User: The target is a type II toxin-antitoxin system VapC family toxin from the Terrabacteria group.

Target sequence: MSKWVLDASALLVLLNREPGSDKVEEALAKGASVTAVNLSEVVAKLNDAGMPEQAIRQALGALPMTVVDFDEDLAYRAGLLRQATRGAGLSLGDRACLALAQRTGVAALTADRGWTTLKVNVSVRAVR

Starting antibody Fv, with heavy (H:) and light (L:) chains each numbered sequentially: VH: EVQLVESGGGLVQPGGSLRLSCAASGFTLSDNLIHWVRQAPGKGLEWVAYIYPSRSSTDYADSVKGRFTISADTSKNTAYLQMNSLRAEDTAVYYCARDMSKAPELILLGLAYWGQGTLVTVSS VL: DIQMTQSPSSLSASVGDRVTITCRASQDIRFFLAWYQQKPGKAPKLLIYSASILESGVPSRFSGSGSGTDFTLTISSLQPEDFATYYCQQRDGYKITFGQGTKVEIK

Backbone model:
Amino acid sequence: MSKWVLDASALLVLLNREPGSDKVEEALAKGASVTAVNLSEVVAKLNDAGMPEQAIRQALGALPMTVVDFDEDLAYRAGLLRQATRGAGLSLGDRACLALAQRTGVAALTADRGWTTLKVNVSVRAVR
Amino acid sequence: EVQLVESGGGLVQPGGSLRLSCAASGFTLSDNLIHWVRQAPGKGLEWVAYIYPSRSSTDYADSVKGRFTISADTSKNTAYLQMNSLRAEDTAVYYCARDMSKAPELILLGLAYWGQGTLVTVSS
Amino acid sequence: DIQMTQSPSSLSASVGDRVTITCRASQDIRFFLAWYQQKPGKAPKLLIYSASILESGVPSRFSGSGSGTDFTLTISSLQPEDFATYYCQQRDGYKITFGQGTKVEIK
């Protein structure tokens, strides 16, 4: 079975029903993971938009995804990805997503098309 | 502090034209998706059009397509609805409205901000 | 376009009654549904968004449920101030659609 790792932008595409949301739905149906760091990024954006905690938990809790802790192994992987992704301006959350995809050997799914040109040993797909 | 104020309604003959304004305050209109929603006397709510200036996106209900044009003037923080070839069935109170979201990219919540409406009467 | 069908078109109920209004979408809209209350001469007021989340200041007697195509607004114990017309509205994309409304009259 194909499995996916989602970044924060892919989740927001689904929540906001933007172009590409169908691909995020497919990824969730096939099995998708998200790091706790990327989850935190989504939570922050929803809260900044004015959603109370109850609404945020309900919206995200309805998604059939596995939340993966950001452990020491992922921390090393994300740190080591910084050199290869320099110049692209990737956040720690972006590199955490790539690190989990690297560790699990599955593709990362993102709304940022700039990721598809990265020189990293991780398969990346854009939702749009 | 978010406010929307409609203006420009009035009496117009069939086939005539009218331009409605939606003046926004408390937020940057060009960063937000703005809707026009109308309500004929004694009838339900009908969506008319949206404009999302920062995304260069507009769309219209089939009932008004080709006759109405939505636009925005960023220098005046105002959206406009140009209504041409008006018909009796266009008679309604016209509201402009905005999603409750404080983050423009997240417009999935609900229309919390409404103006008080402006009445358009199309009658000979 | 996504059609929204409300049922019933109108109803009469007594203070204290449980009132249920349903809304059906012509296609799967997941949880992107809002409910509005409108009193005569006033703009609509948002009650519920994301199918089930109460807007701030809305009494807890209001609740929403459903996903996909079938949605329900419930008022658990109807109060005199709940006399109004209620609308559902889909929000699955930038284009939105309203149901035709349900008028609730207090006996």

Reply: Every structure and binding outcome here is predicted, and none is measured.

User: Is the H:I107G + L:F32H variant predicted to bind more strongly than the starting design?

Reply: No, it appears to bind far more weakly. At the start, H:Ile107 in CDR-H3 makes a backbone hydrogen bond to target Asn16, and L:Phe32 in CDR-L1 rests against target Leu15 and Arg17. The variant has no reliable placement. Glycine may loosen the loop, while histidine offers a less hydrophobic ring.

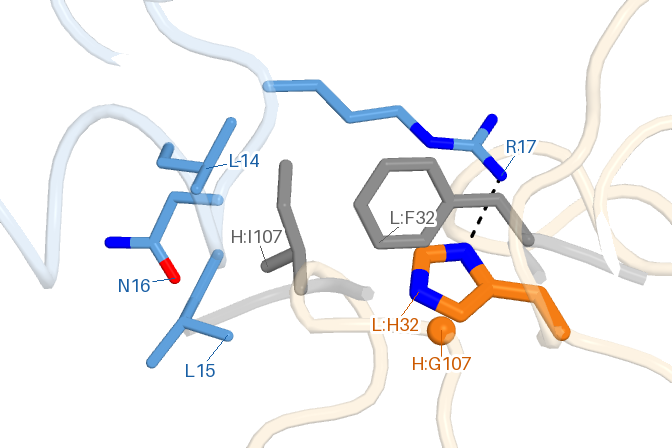
L:F32H and H:I107G near target Leu15, Asn16 and Arg17, with old side chains gray, new ones orange and target residues blue. Here and below, any dashes link polar atoms that lie close in one sampled model; a bond that most other predictions lack is treated as absent in the text.

User: Is H:L108Q + L:R30W expected to bind less or more avidly than the running best?

Reply: Less avidly, in the prediction, and its position is uncertain. H:Leu108 lies against target Leu15 and Asn16, and glutamine makes that spot polar. L:Arg30 sits near the like-charged target Arg17 but forms a salt bridge with target Glu25, which tryptophan cannot keep.

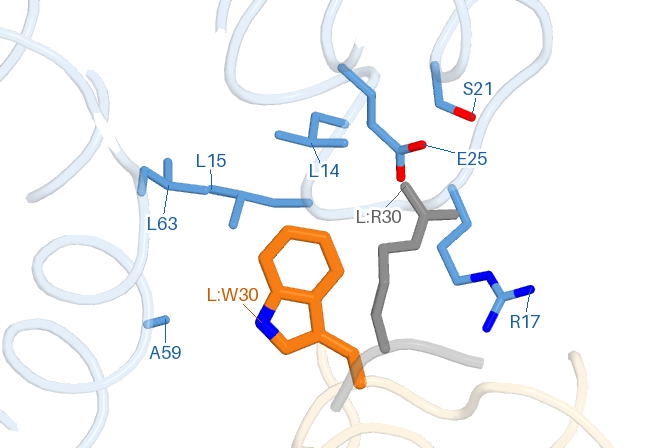
L:R30W with target Leu15, Arg17 and Glu25.

User: Describe the change in predicted affinity from H:M100F + H:L109Y + L:G93E.

Reply: Predicted affinity falls sharply, and no dependable complex emerges. Beforehand, H:Met100 grazes target Ala49, H:Leu109 contacts target Met51, and L:Gly93 brushes target Arg17. The two new rings and the glutamate may crowd the interface. The starting design remains the running best.

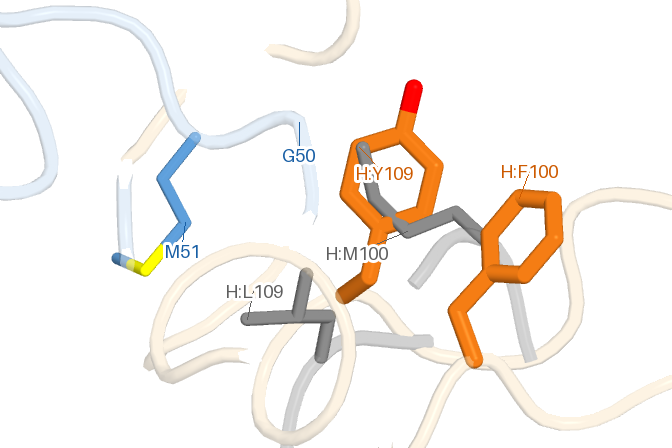
H:L109Y and H:M100F near target Gly50 and Met51, overlaid on the earlier design's pose.

User: Is H:D31N + H:L106V likely to harm binding?

Reply: No, it is predicted to help, and it becomes the running best. H:Val106 keeps the leucine's contacts with target Leu46 and Ala49 but gives up Lys45, so a shorter hydrophobic side chain seems sufficient. H:Ala103 gains contact with target Asp48, while L:Asp92 loses its packing against target Arg17. H:31 has no lasting target contact before or after, and the contacts do not clearly explain the gain.

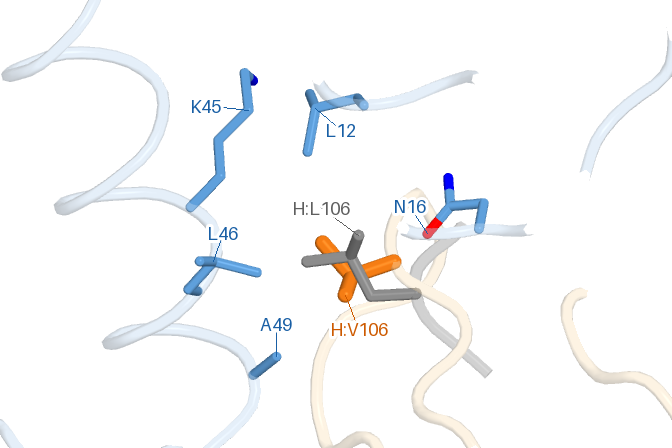
H:L106V with target Lys45, Leu46 and Ala49.

User: Does H:S101Y + H:V106E + H:L109S strengthen or weaken the modelled complex?

Reply: It greatly weakens the modelled complex, leaving the binder's placement unresolved. Glutamate puts a charge where H:Val106 meets the nonpolar target Leu46 and Ala49, a plausible cost. H:Ser101 only skims target Ala49, and H:Leu109 has no persistent contact in the running best, but replacing them could reshape CDR-H3.

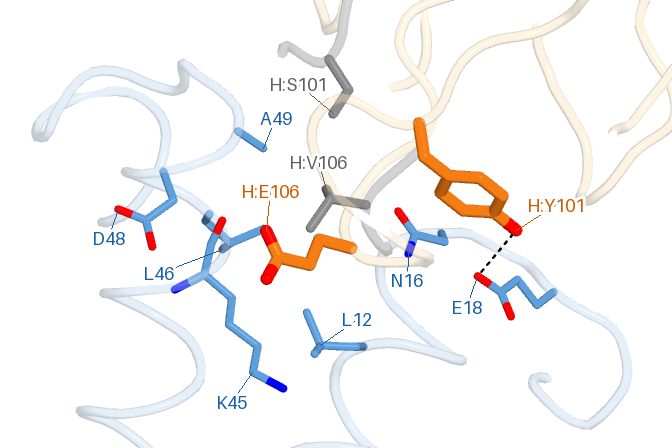
H:V106E and H:S101Y with target Lys45, Leu46 and Ala49.

User: Is the H:V106H + L:D92E variant predicted to bind more strongly?

Reply: No, it appears much weaker, with no trustworthy binding position. Histidine is larger and more polar than the valine beside target Leu46 and Ala49. L:Asp92 in CDR-L3 forms a salt bridge with target Arg17, and glutamate keeps the charge but extends its reach, possibly spoiling the geometry.

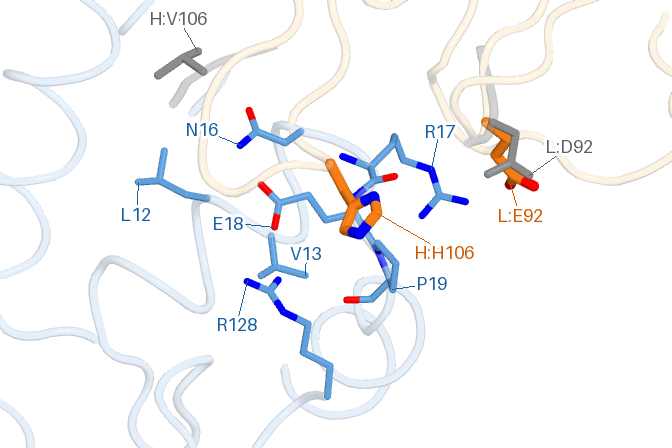
H:V106H and L:D92E near target Asn16, Arg17 and Glu18, overlaid on the earlier design's pose.

User: Should H:K102W + H:V106H bind less or more avidly than the running best?

Reply: Far less avidly, by prediction, again without a settled arrangement. H:Lys102 leans on target Ala49 and shares a backbone hydrogen bond with it, which a bulky tryptophan might disturb. Both variants with H:His106 fare badly, casting suspicion on it, though neither isolates it.

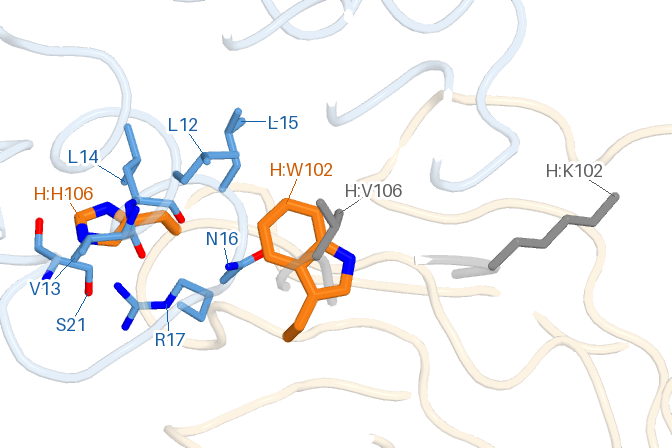
H:K102W and H:V106H near target Leu15, Asn16 and Arg17, overlaid on the earlier design's pose.

User: What happens to predicted affinity with H:A103L + H:E105D?

Reply: Predicted affinity rises, and both changes carry forward. H:Leu103 touches target Asp48 and Ala49, as alanine does. H:Asp105 gives up the glutamate's backbone hydrogen bond to target Asn16 and salt bridge with Lys45, only grazing Asn16 and Glu18.

H:Pro104 now hydrogen-bonds through its backbone to target Asn16, and H:Ile107 trades its own such bond for contact with target Leu15 and Leu46. H:Val106 loses target Ala49. Better hydrophobic packing across the loop may outweigh the losses.

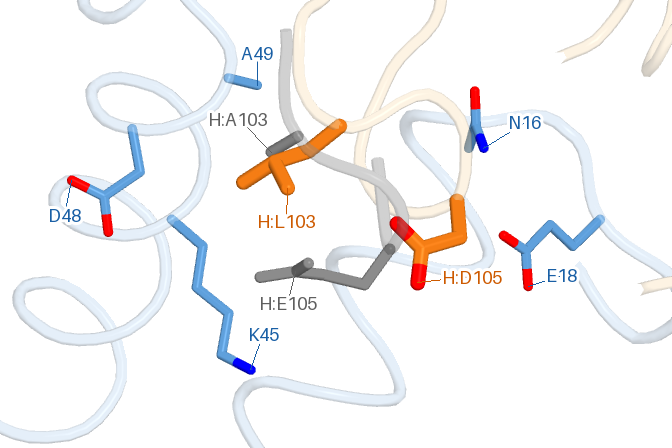
H:A103L and H:E105D with target Asn16, Lys45, Asp48 and Ala49.

User: Is H:L103Y + H:L108S + L:I53N likely to be harmful to binding?

Reply: Yes, it is predicted to be very harmful, and no credible fit is found. Tyrosine adds bulk beside target Asp48 and Ala49. Serine shrinks H:Leu108, whose backbone bonds to target Asn16, and asparagine replaces the hydrophobic L:Ile53 in CDR-L2, which lies against target Ala55 and Gln58. Any of these could contribute.

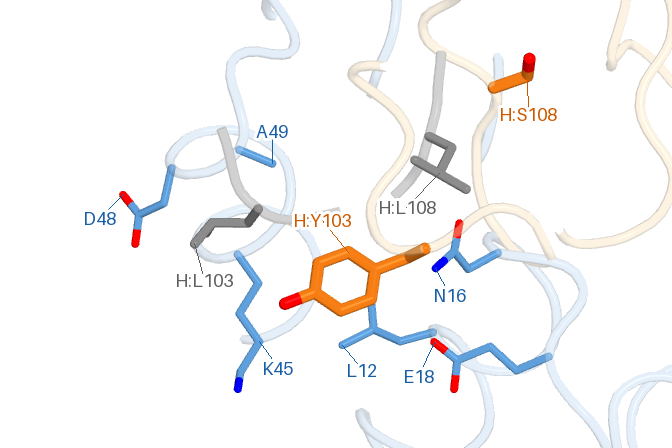
H:L103Y and H:L108S near target Asn16, Asp48 and Ala49, overlaid on the earlier design's pose.

User: Is H:L103G + L:R91E expected to strengthen or weaken the complex?

Reply: It is expected to weaken it greatly. H:Gly103 loses the contacts with target Asp48 and Ala49. L:Arg91 packs against target Asn16 and hydrogen-bonds to it, backbone included, whereas L:Glu91 makes just a backbone bond to target Arg17. H:Pro104 loses its bond to target Asn16, and H:Ile107 leaves target Leu15 and Met51. New salt bridges, from H:Arg55 to target Glu18 and H:Asp105 to target Lys45, apparently cannot compensate.

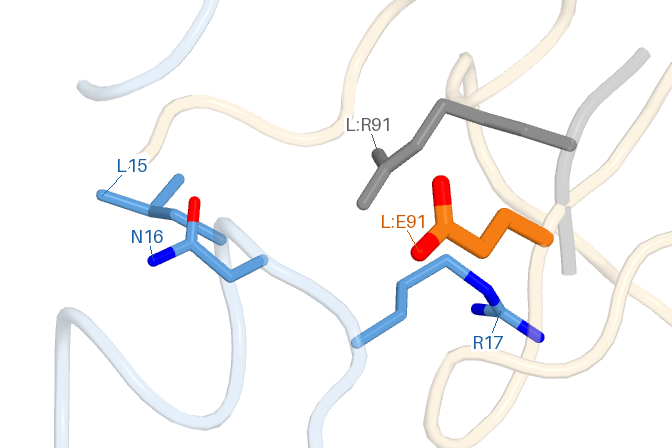
L:R91E with target Leu15, Asn16 and Arg17.

User: Is the H:L103A + H:I107P variant predicted to bind more strongly?

Reply: No, it appears far weaker and cannot be placed with confidence. In the running best, H:Ile107 covers target Leu15, Asn16, Leu46 and Met51. Proline shortens that reach and constrains the backbone. It seems the likelier cause, since H:Ala103 reaches target Asp48 and Ala49 in an earlier running best.

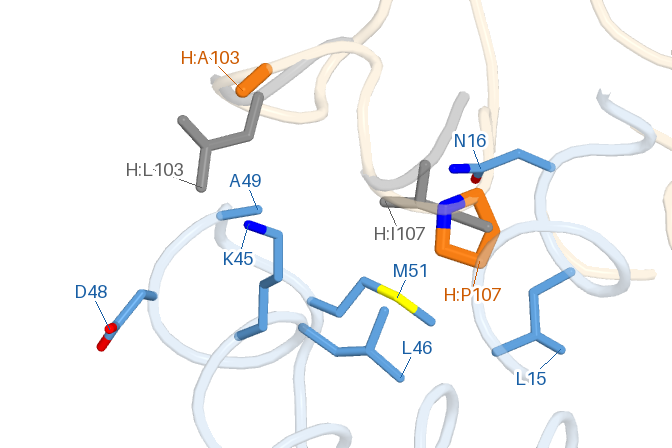
H:I107P and H:L103A with target Leu15, Leu46, Ala49 and Met51.

User: Is H:M100A + H:L108F predicted to bind less or more avidly than the running best?

Reply: Far more avidly in the model, so it becomes the running best. Where H:Leu108 offers a backbone bond to target Asn16, H:Phe108 nestles against target Leu15, Asn16, Leu46 and Met51. The ring plausibly fills this mostly hydrophobic patch better, taking over Leu15 and Leu46 from H:Ile107.

H:Ala100 grazes target Ala49, where methionine has no regular contact, and may share the credit. H:Asp105 replaces H:Pro104 in bonding to target Asn16, H:Leu103 reaches target Lys45, and H:Arg55 pairs with target Glu18.

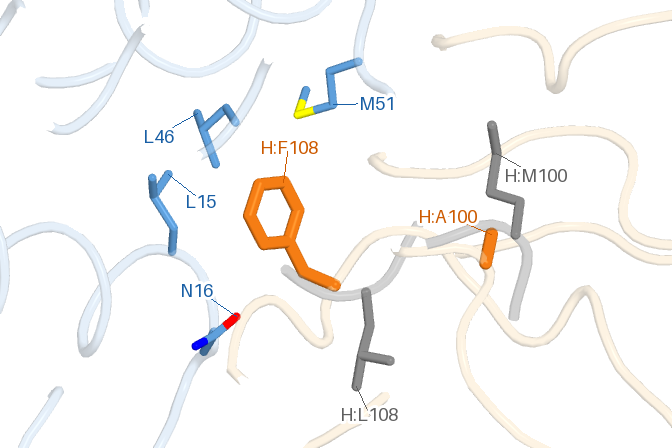
H:L108F and H:M100A with target Leu15, Asn16, Leu46 and Met51.

User: How does predicted affinity respond to H:N32R + H:L103S + L:D28W?

Reply: Predicted affinity rises, and all three are kept. L:Asp28 only brushes target Arg17, whereas L:Trp28 lays its broad ring against target Glu25. L:Gln90 gains a hydrogen bond to target Arg17, and L:Asp92 packs against it again.

H:Ser103 keeps target Ala49 but drops Lys45 and Asp48, and H:Val106 also loses Lys45. H:32 makes no sustained contact either way. The light-chain gains may explain the result, though no change is isolated.

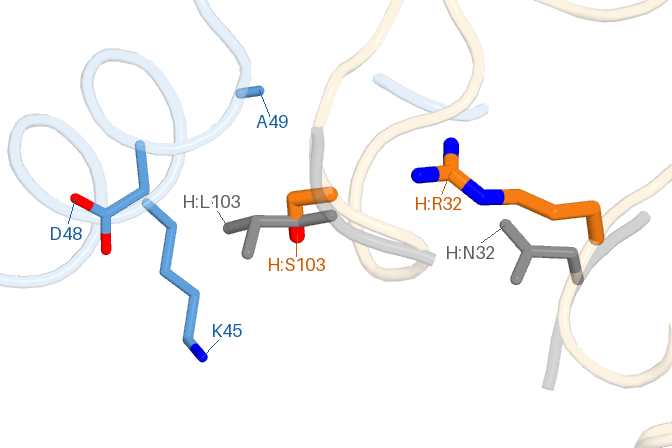
H:L103S and H:N32R with target Lys45, Asp48 and Ala49.

User: Is H:F108L + L:R30L likely to harm binding?

Reply: Yes, the predicted harm is large. H:Leu108 retains target Leu15 and Met51 but misses Asn16 and Leu46. L:Leu30 loses the salt bridge to target Glu25, with nothing stable in its place. Contacts from L:Trp28 to target Glu25, L:Ile29 to target Arg17 and H:Leu109 to target Ala49 also disappear.

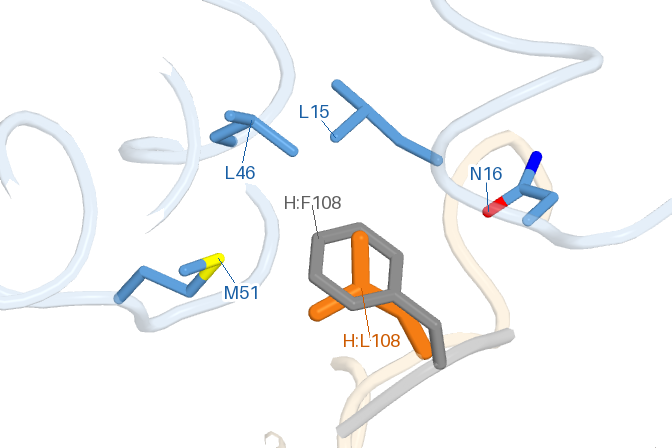
H:F108L with target Leu15, Asn16, Leu46 and Met51.

User: Does H:F108L + L:G93N strengthen or weaken the predicted complex?

Reply: It weakens the predicted complex substantially. H:Leu108 again misses target Asn16 and Leu46, and L:Asn93 merely skims target Arg17, losing glycine's backbone hydrogen bond. L:Phe31 gains target Ala59, but L:Trp28, L:Ile29 and L:Ile53 lose target Glu25, Arg17 and Gln58, respectively. Two large drops sharing H:F108L suggest that the ring matters, although each includes a second change.

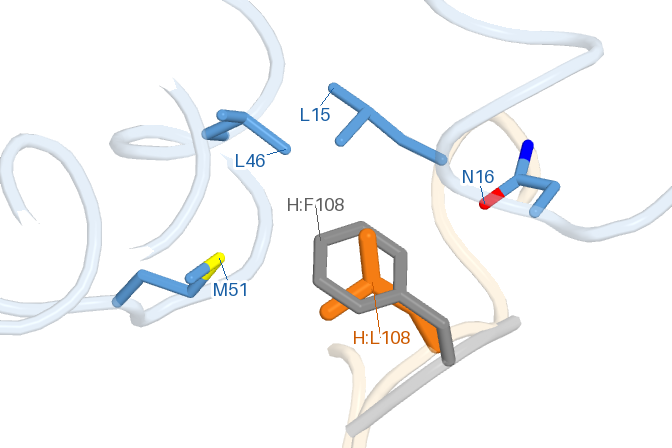
H:F108L beside target Leu15, Asn16, Leu46 and Met51.

User: Which design is best overall?

Reply: The one carrying H:D31N + H:N32R + H:M100A + H:A103S + H:E105D + H:L106V + H:L108F + L:D28W. It has a confidently modelled interface and is predicted to bind far better than the start.

Its sequence: VH: EVQLVESGGGLVQPGGSLRLSCAASGFTLSNRLIHWVRQAPGKGLEWVAYIYPSRSSTDYADSVKGRFTISADTSKNTAYLQMNSLRAEDTAVYYCARDASKSPDVIFLGLAYWGQGTLVTVSS VL: DIQMTQSPSSLSASVGDRVTITCRASQWIRFFLAWYQQKPGKAPKLLIYSASILESGVPSRFSGSGSGTDFTLTISSLQPEDFATYYCQQRDGYKITFGQGTKVEIK

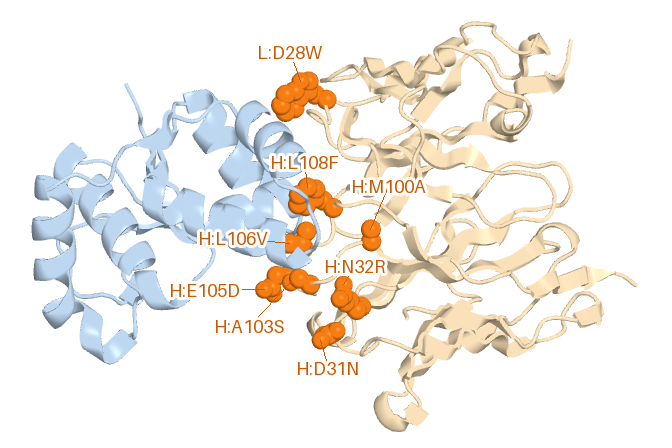
The whole final complex, with the target pale blue, the binder pale orange and side chains that differ from the start as orange spheres.

User: What does this target want from a binder?

Reply: The predictions favor hydrophobic CDR-H3 side chains over target Leu15, Leu46, Ala49 and Met51: phenylalanine at H:108, a compact valine at H:106 and leucine at H:109. Backbone hydrogen bonds secure the loop, from H:Lys102 to target Ala49 and from H:Asp105 and H:Ile107 to target Asn16. H:103 accommodates alanine, leucine or serine.

Around target Asn16 and Arg17, they favor hydrogen bonds from L:Gln90, L:Arg91 and L:Gly93, with L:Phe32 packed alongside. Opposite charges pair L:Asp92 with target Arg17, L:Arg30 with target Glu25, H:Arg55 with target Glu18 and H:Asp105 with target Lys45. L:Trp28 and L:Ile53 add packing against target Glu25 and Gln58.

The predictions disfavor charged or polar residues at H:106, glycine or proline at H:107, smaller or polar residues at H:108, and replacing L:Arg30, L:Arg91 or L:Gly93. Every variant combines changes, so each of these preferences is an inference.